Q: The target is a putative pyridoxamine 5'-phosphate oxidase domain protein from Actinomycetes: MIPPDRTDDGAPNSTVALGRAEAMRLLAGIAYGRVVFTRDALPAIRAVNHVVEADGRVVVRTRLTSRLTSAIRADSGVVVAYEADEIDPGTHTGWSVVVTGLARPVADPHRVARYERMLRPWTAATMDTVVEIEPTIVTGIRLVGAPESPGPPAPPTPSPKAEKNDLPR

The starting binder is a nanobody: QVQLVETGGGLVQAGGSLRLSCATSGFSIEYYSMGWYRQAPGKERELVASITRFGRTDYADSVKGRFTISRDNAKNTISLEMNSLKPDDTAVYYCNIIYIGYYGPDNWGQGTQVTVSS

Modelled complex:
Amino acid sequence: MIPPDRTDDGAPNSTVALGRAEAMRLLAGIAYGRVVFTRDALPAIRAVNHVVEADGRVVVRTRLTSRLTSAIRADSGVVVAYEADEIDPGTHTGWSVVVTGLARPVADPHRVARYERMLRPWTAATMDTVVEIEPTIVTGIRLVGAPESPGPPAPPTPSPKAEKNDLPR
Amino acid sequence: QVQLVETGGGLVQAGGSLRLSCATSGFSIEYYSMGWYRQAPGKERELVASITRFGRTDYADSVKGRFTISRDNAKNTISLEMNSLKPDDTAVYYCNIIYIGYYGPDNWGQGTQVTVSS
Repeated sequence: MIPPDRTDDGAPNSTVALGRAEAMRLLAGIAYGRVVFTRDALPAIRAVNHVVEADGRVVVRTRLTSRLTSAIRADSGVVVAYEADEIDPGTHTGWSVVVTGLARPVADPHRVARYERMLRPWTAATMDTVVEIEPTIVTGIRLVGAPESPGPPAPPTPSPKAEKNDLPR
Repeated sequence: QVQLVETGGGLVQAGGSLRLSCATSGFSIEYYSMGWYRQAPGKERELVASITRFGRTDYADSVKGRFTISRDNAKNTISLEMNSLKPDDTAVYYCNIIYIGYYGPDNWGQGTQVTVSS
């Protein structure tokens, strides 16, 4: 989150808490995020692509650390956080969503095959694990723009690069 | 309470043109990629055009070069300009948010019928 406190003293942007339904809609409309987990008693983060299932579970395909993979395969699961956002650096408007819940391997081979087609790796990496995350806690914020102000020119806006899987089938 | 209202369909001869409009409420389209879908009788609904919140567009091969999607975030609307229409374009057309995977839109509008006669 980029705070806009010095760029527009007249009317700073505000935040609005998102309800669960809107947060899940926003998450389901973007192709990538970052999974946050604990590795060796330290926080770790990995950027991954995702899809959202009909029941709201977040499915990722990623090479995880051996500790995380072992805990998931031992069927005990691991609690993770999953975050996605889309913030316009020029207007400082947008949203951020966090899902917290248990991560487990997807067991059904038919679902695994389907997800592997939908979650094509951005690199030539292999040995990925298909993992689903229960959306037990869903939180989010929306950054709402201030009234118009004659401010300085906005910095260049980087475009998101994750446009793959925008089309069904 | 997402609501989507599609208009602008009708009967047109092959080679003709139509402009569809989608009025949305219950959410702000500026935060979403939006799309036009179509469903012919006996077929699955398919995405034919999409537009990201930054204005980048993509099209199904069957309509590329003939259809143009646009958005007006201030009016909370999206449009589809359809040119050089073919009988295979006959379908009910719907707009919605673009989702990835099987988390699909729960709130479809009534759609607008496009019928292209040969």

How does it sit?

A: All structures and binding outcomes here are computational estimates, with nothing measured. Numbering runs sequentially along each chain, not by an antibody scheme. CDR3 lies against the target's Met24–Ala31 helix and loop and its Val51–Glu53 strand, making backbone hydrogen bonds from Ile100 to target Ala28 and from Tyr102 and Tyr103 to target Val52. CDR1 reaches target Leu26 and Trp95, CDR2 meets target Glu86, and framework Val2 touches target Arg25.

Q: What does Ile100Val/Tyr103Gln do in CDR3?

A: Predicted affinity is lower, and the mutant has no reliable pose. Ile100 rests against target Ile30, Ala31 and Val51, while Tyr103 spans target Met24, Arg25, Ala28, Val52, Glu53 and Gly56. Both replacements offer less nonpolar surface, which may explain the loss.

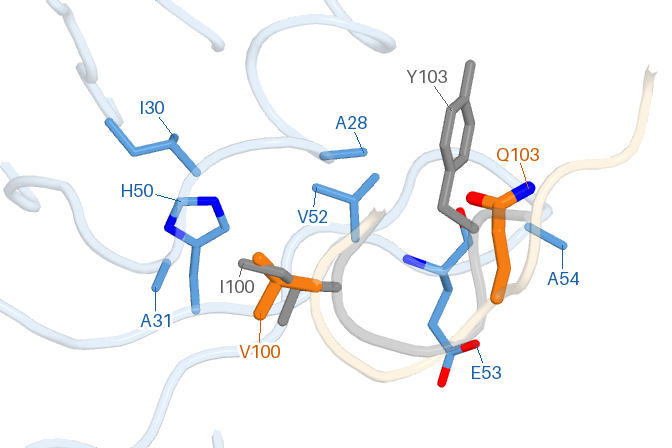
Ile100Val/Tyr103Gln near target Ala28, Ile30 and Val52, with old side chains gray, new ones orange and target residues blue. These views use one predicted model apiece and draw its polar contacts as dashes; the text follows the consensus of the predictions, so the two can differ.

Q: And Arg56Lys/Tyr99Phe/Gly101Asp?

A: This is computed to be unfavorable, with no dependable placement. Binder Arg56 has no lasting contact, and Phe99 retains the ring that lies on target Arg25 and Ala28. Gly101 grazes target Val51, Val52 and Met118, so a charged aspartate in those greasy surroundings is a plausible culprit.

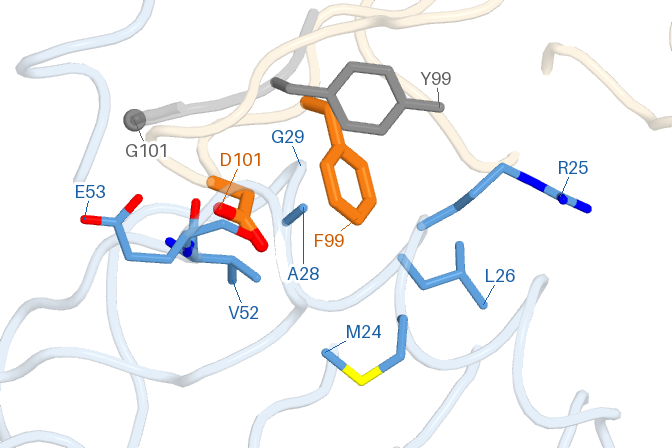
Tyr99Phe and Gly101Asp, overlaid on the incumbent's pose, near target Arg25, Ala28 and Val52.

Q: How does Tyr31Arg/Ile97Leu/Ile98Arg fare?

A: Predicted affinity falls, and the pose is unresolved. CDR1's Tyr31 leans on target Gly94, Trp95 and Arg142, where arginine could meet charge repulsion. CDR3's Ile97 and Ile98 only brush target Arg25 and Gly29, respectively, but their mutations may also contribute.

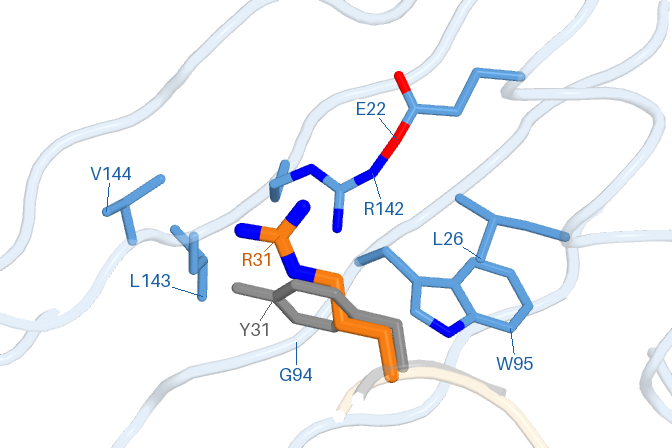
Tyr31Arg, overlaid on the incumbent's pose, near target Gly94, Trp95 and Arg142.

Q: What about Arg53Tyr/Tyr103Val?

A: The pair is computed to be unfavorable and yields no trustworthy complex. CDR2's Arg53 forms a salt bridge with target Glu86 that neutral tyrosine cannot make, and valine is probably too short to cover Tyr103's patch.

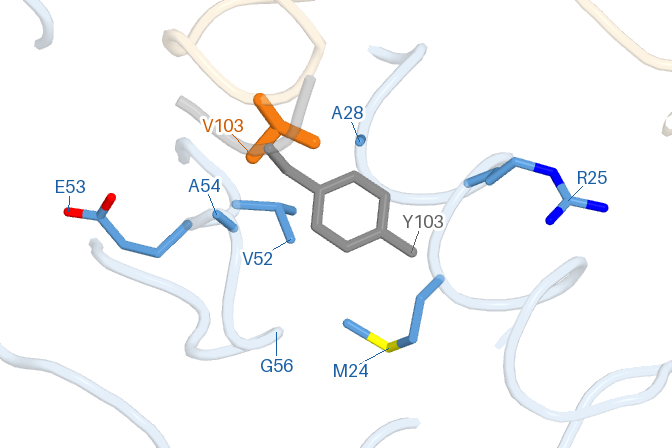
Tyr103Val near target Met24, Arg25, Ala28 and Val52.

Q: What happens with Tyr102Phe/Tyr103Leu?

A: Predicted affinity is lower, with the placement uncertain. Tyr102 contacts target Arg114 and Met118 and hydrogen-bonds to the former. Phenylalanine drops its hydroxyl, while leucine removes the broad ring at 103, so their effects cannot be separated.

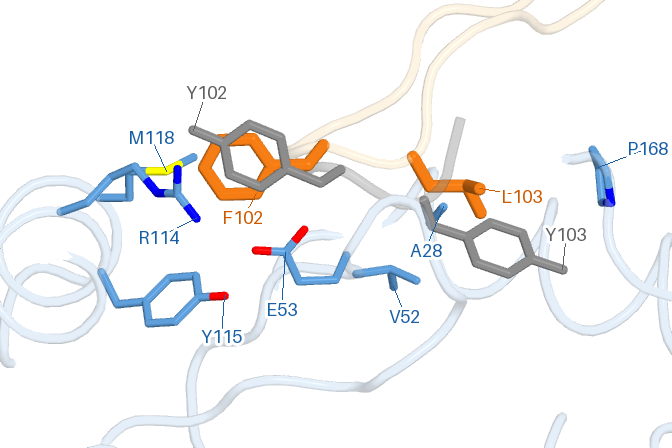
Tyr102Phe/Tyr103Leu near target Val52, Arg114 and Met118.

Q: And Tyr31Arg/Tyr99Phe?

A: It is computed to be unfavorable, and no convincing pose emerges. Binder position 99 loses only a hydroxyl, whereas position 31 trades a ring for a positive charge beside target Arg142. The latter looks more disruptive, though that is an inference.

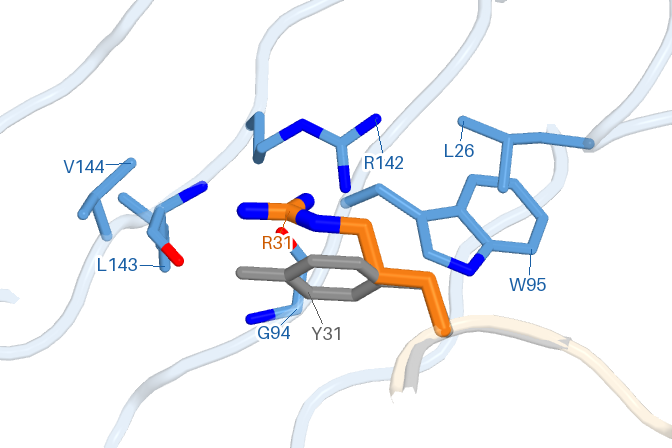
Tyr31Arg, overlaid on the incumbent's pose, near target Leu26, Trp95 and Arg142.

Q: What comes of Tyr31Met/Tyr103Lys?

A: Predicted affinity drops, without a settled pose. Methionine is uncharged but lacks a flat face for target Gly94 and Trp95, and lysine brings positive charge toward target Arg25. Losing either ring could matter.

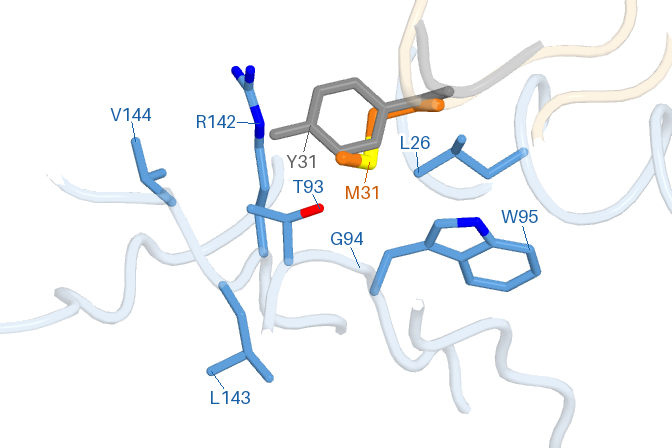
Tyr31Met near target Gly94, Trp95 and Arg142.

Q: How about Tyr32Trp/Arg53Pro/Tyr99Leu?

A: These are computed to be unfavorable together, leaving no reliable model of the complex. Tryptophan adds bulk where CDR1's Tyr32 meets target Arg25 and Leu26, and leucine replaces the ring over target Arg25 and Ala28. Proline forfeits the salt bridge to target Glu86 and may distort CDR2.

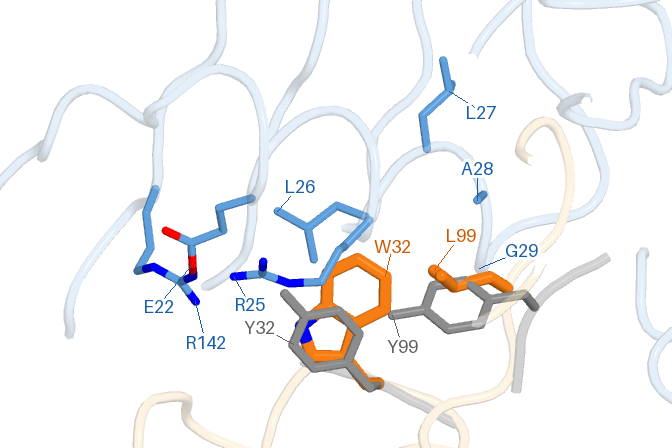
Tyr32Trp and Tyr99Leu, overlaid on the incumbent's pose, near target Arg25, Leu26 and Ala28.

Q: What does Tyr32Gly/Tyr99Lys give?

A: Lower predicted affinity, and an undetermined pose. Both tyrosines lie against the target helix at Arg25. Glycine leaves no side chain to cover it, and lysine may be repelled by it.

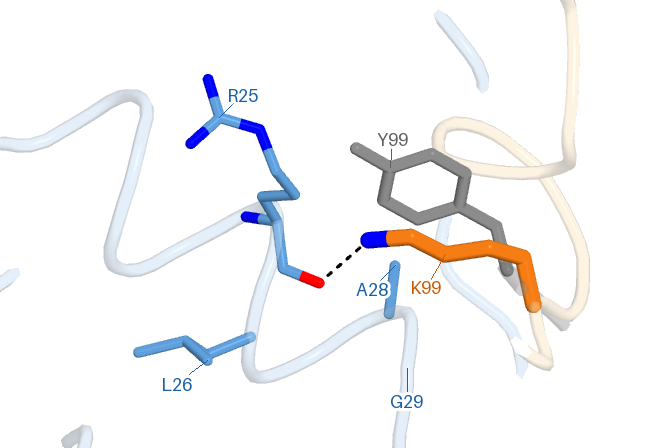
Tyr99Lys near target Arg25, Leu26 and Ala28.

Q: And Ile100Leu/Gly101Ala/Tyr102Phe?

A: The combination is computed to be unfavorable, with no credible placement. These mild substitutions fall where the binder's backbone bonds to target Ala28 and Val52. Altered branching at 100 or an added methyl at 101 might disturb that fit, but there are no dependable new contacts to confirm it.

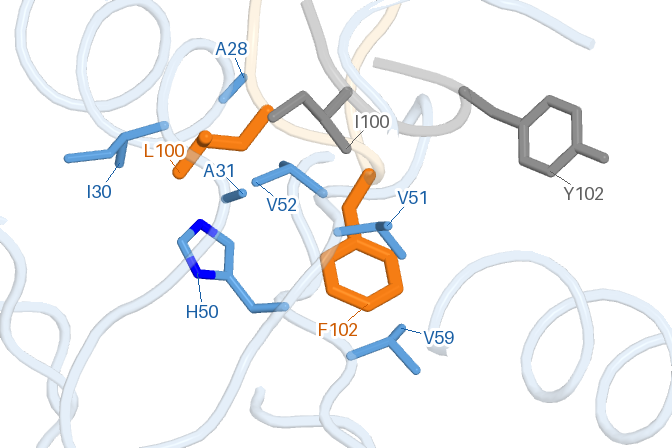
Ile100Leu and Tyr102Phe, overlaid on the incumbent's pose, near target Ile30, Val51 and Val52.

Q: How does Phe54Trp/Tyr102Trp fare?

A: Predicted affinity is higher, and this mutant becomes the incumbent. Trp102 keeps the backbone bond to target Val52 and, although the hydrogen bond to target Arg114 goes, spreads over target Ala54, Arg114, Tyr115 and Met118. That wider coverage may be the gain, since CDR2's Trp54 does not hold Phe54's contact with target Glu86 in this model. Binder Ile100 also slips off target Val51.

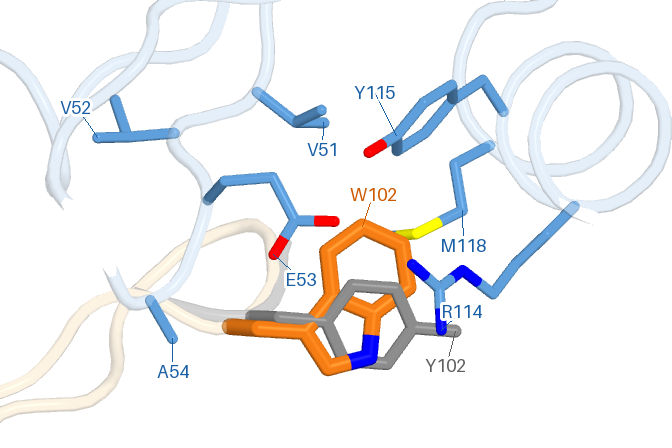
Tyr102Trp near target Ala54, Arg114, Tyr115 and Met118.

Q: What about Asp58Asn/Tyr99Leu/Ile100Tyr?

A: It is computed to be favorable, and all three mutations carry forward. Tyr100 preserves backbone bonds to target Ala28 and Val52 and contact with Ile30 and Ala31, adding Gly29 and regaining Val51. Its ring probably covers this nonpolar loop more fully. Leu99 stays on target Ala28 but leaves Arg25, and CDR2's position 58 has no stable contact either way. Leu99 also appeared in an unfavorable mutant, so its setting evidently matters.

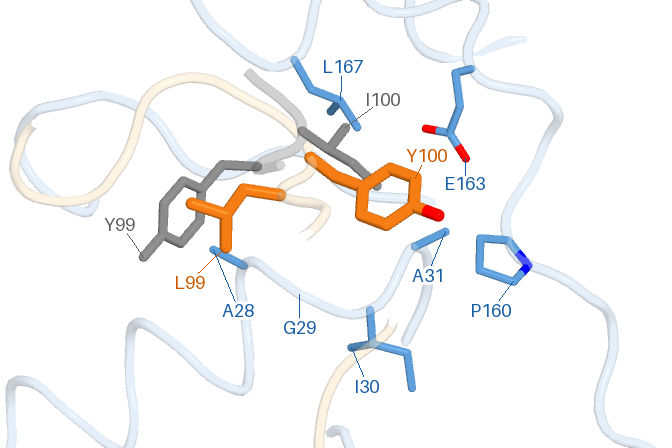
Tyr99Leu and Ile100Tyr near target Ala28, Gly29, Ile30 and Ala31.

Q: What happens with Trp102Arg/Pro105Glu?

A: Predicted affinity rises, making this the incumbent. The local contacts do not explain why. Arg102 keeps the backbone bond to target Val52 and touches Ala54, but gives up packing on Glu53, Arg114, Tyr115 and Met118, and sits near Arg114's like charge. CDR3's position 105 makes no persistent contact before or after. Elsewhere, binder Val2 and Ile97 gain contact with target Arg25, perhaps reflecting better seating.

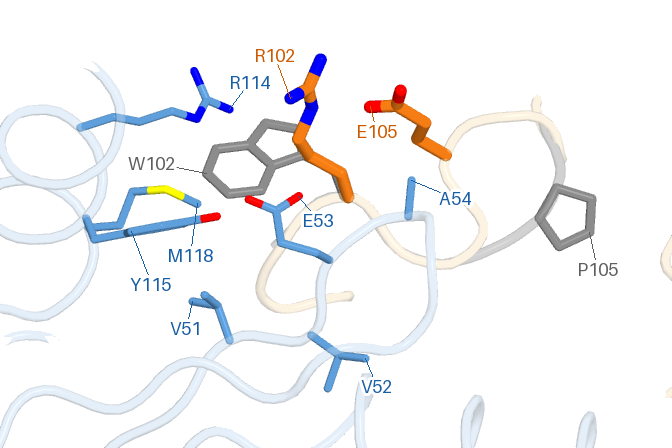
Trp102Arg/Pro105Glu with target Val52, Ala54, Arg114 and Met118.

Q: And Tyr32Phe/Tyr103His?

A: Predicted affinity is far lower. Phe32 still meets target Arg25 and Leu26, but His103 merely skims target Val52, Glu53 and Ala54, losing Tyr103's helix contacts and backbone bond. The pose shifts: Val2 leaves target Arg25, Arg102 leaves target Ala54, and Trp54 loses the hydrogen bond it makes to target Glu86 in the incumbent. The smaller, more polar ring at 103 is the likelier cause.

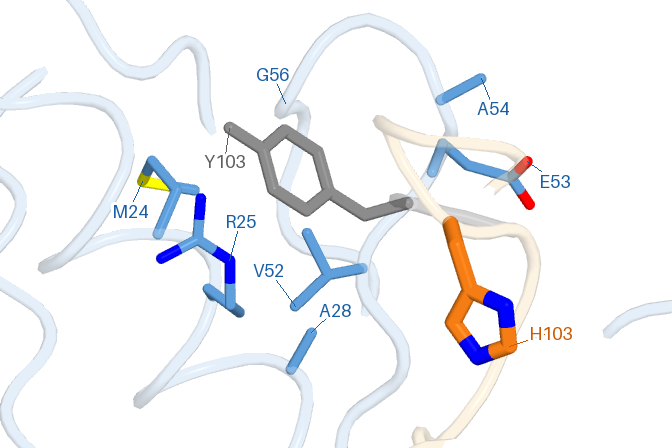
Tyr103His near target Met24, Arg25, Val52 and Glu53.

Q: What does Tyr32Met/Arg56Gly/Tyr100Ser do?

A: It is computed to be strongly unfavorable. Met32 maintains contact with target Arg25 and Leu26, and binder position 56 remains unengaged. Ser100 keeps the backbone bonds and target Val51, and adds hydrogen bonds to the backbone of target Ala28 and Ile30, but no longer covers Gly29, Ile30 and Ala31. Arg102 swaps target Ala54 for a salt bridge with Glu53, and binder Phe27 reaches target Arg25. These additions apparently cannot replace the lost packing.

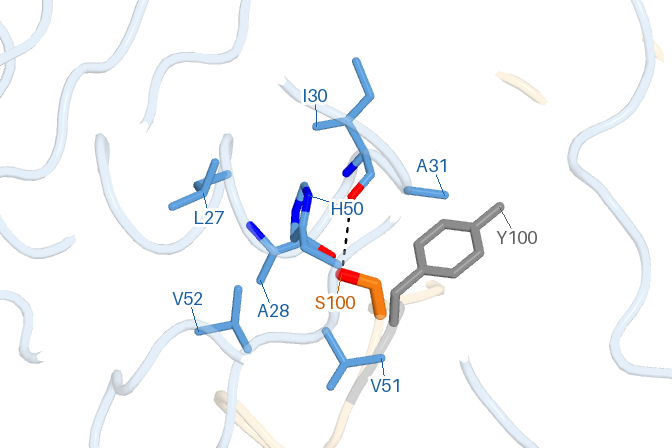
Tyr100Ser near target Ala28, Ile30, Ala31 and Val51.

Q: Which design is best overall?

A: The one carrying Phe54Trp/Asp58Asn/Tyr99Leu/Ile100Tyr/Trp102Arg/Pro105Glu, with position 102 having passed from tyrosine through tryptophan. Its predicted affinity is far higher than the starting design's, with moderate confidence in the interface: QVQLVETGGGLVQAGGSLRLSCATSGFSIEYYSMGWYRQAPGKERELVASITRWGRTNYADSVKGRFTISRDNAKNTISLEMNSLKPDDTAVYYCNIILYGRYGEDNWGQGTQVTVSS

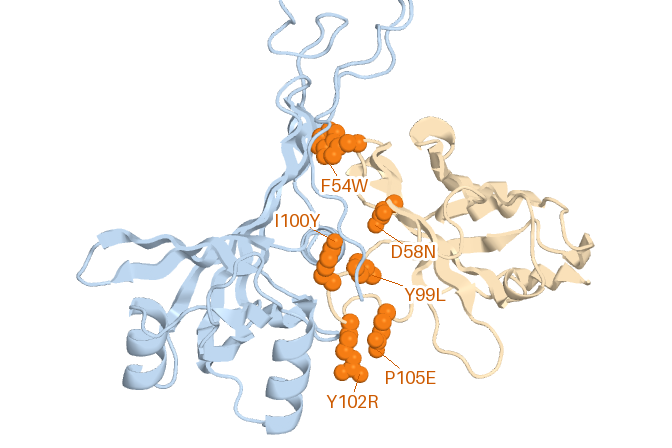
The final complex, target pale blue and binder pale orange, with side chains that differ from the start as orange spheres.

Q: What does this target want from a binder?

A: The predictions favor a CDR3 whose backbone bonds to target Ala28 and Val52, with large aromatics at binder positions 100 and 103: tyrosine over target Gly29–Ala31 and Val51, and tyrosine between the Met24–Ala28 helix and the Val52 strand. Position 102 accommodates tryptophan or arginine while keeping its backbone bond, and leucine can serve at 99.

Around that core, the favored design keeps Tyr31 against target Trp95 and Arg142, Tyr32 against target Arg25 and Leu26, and Arg53 and Trp54 at target Glu86. The predictions argue against small or polar replacements at 100 and 103, losing the ring at 31 or the positive charge at 53, and replacing Gly101. Every mutant combines mutations, so each single-position preference remains an inference.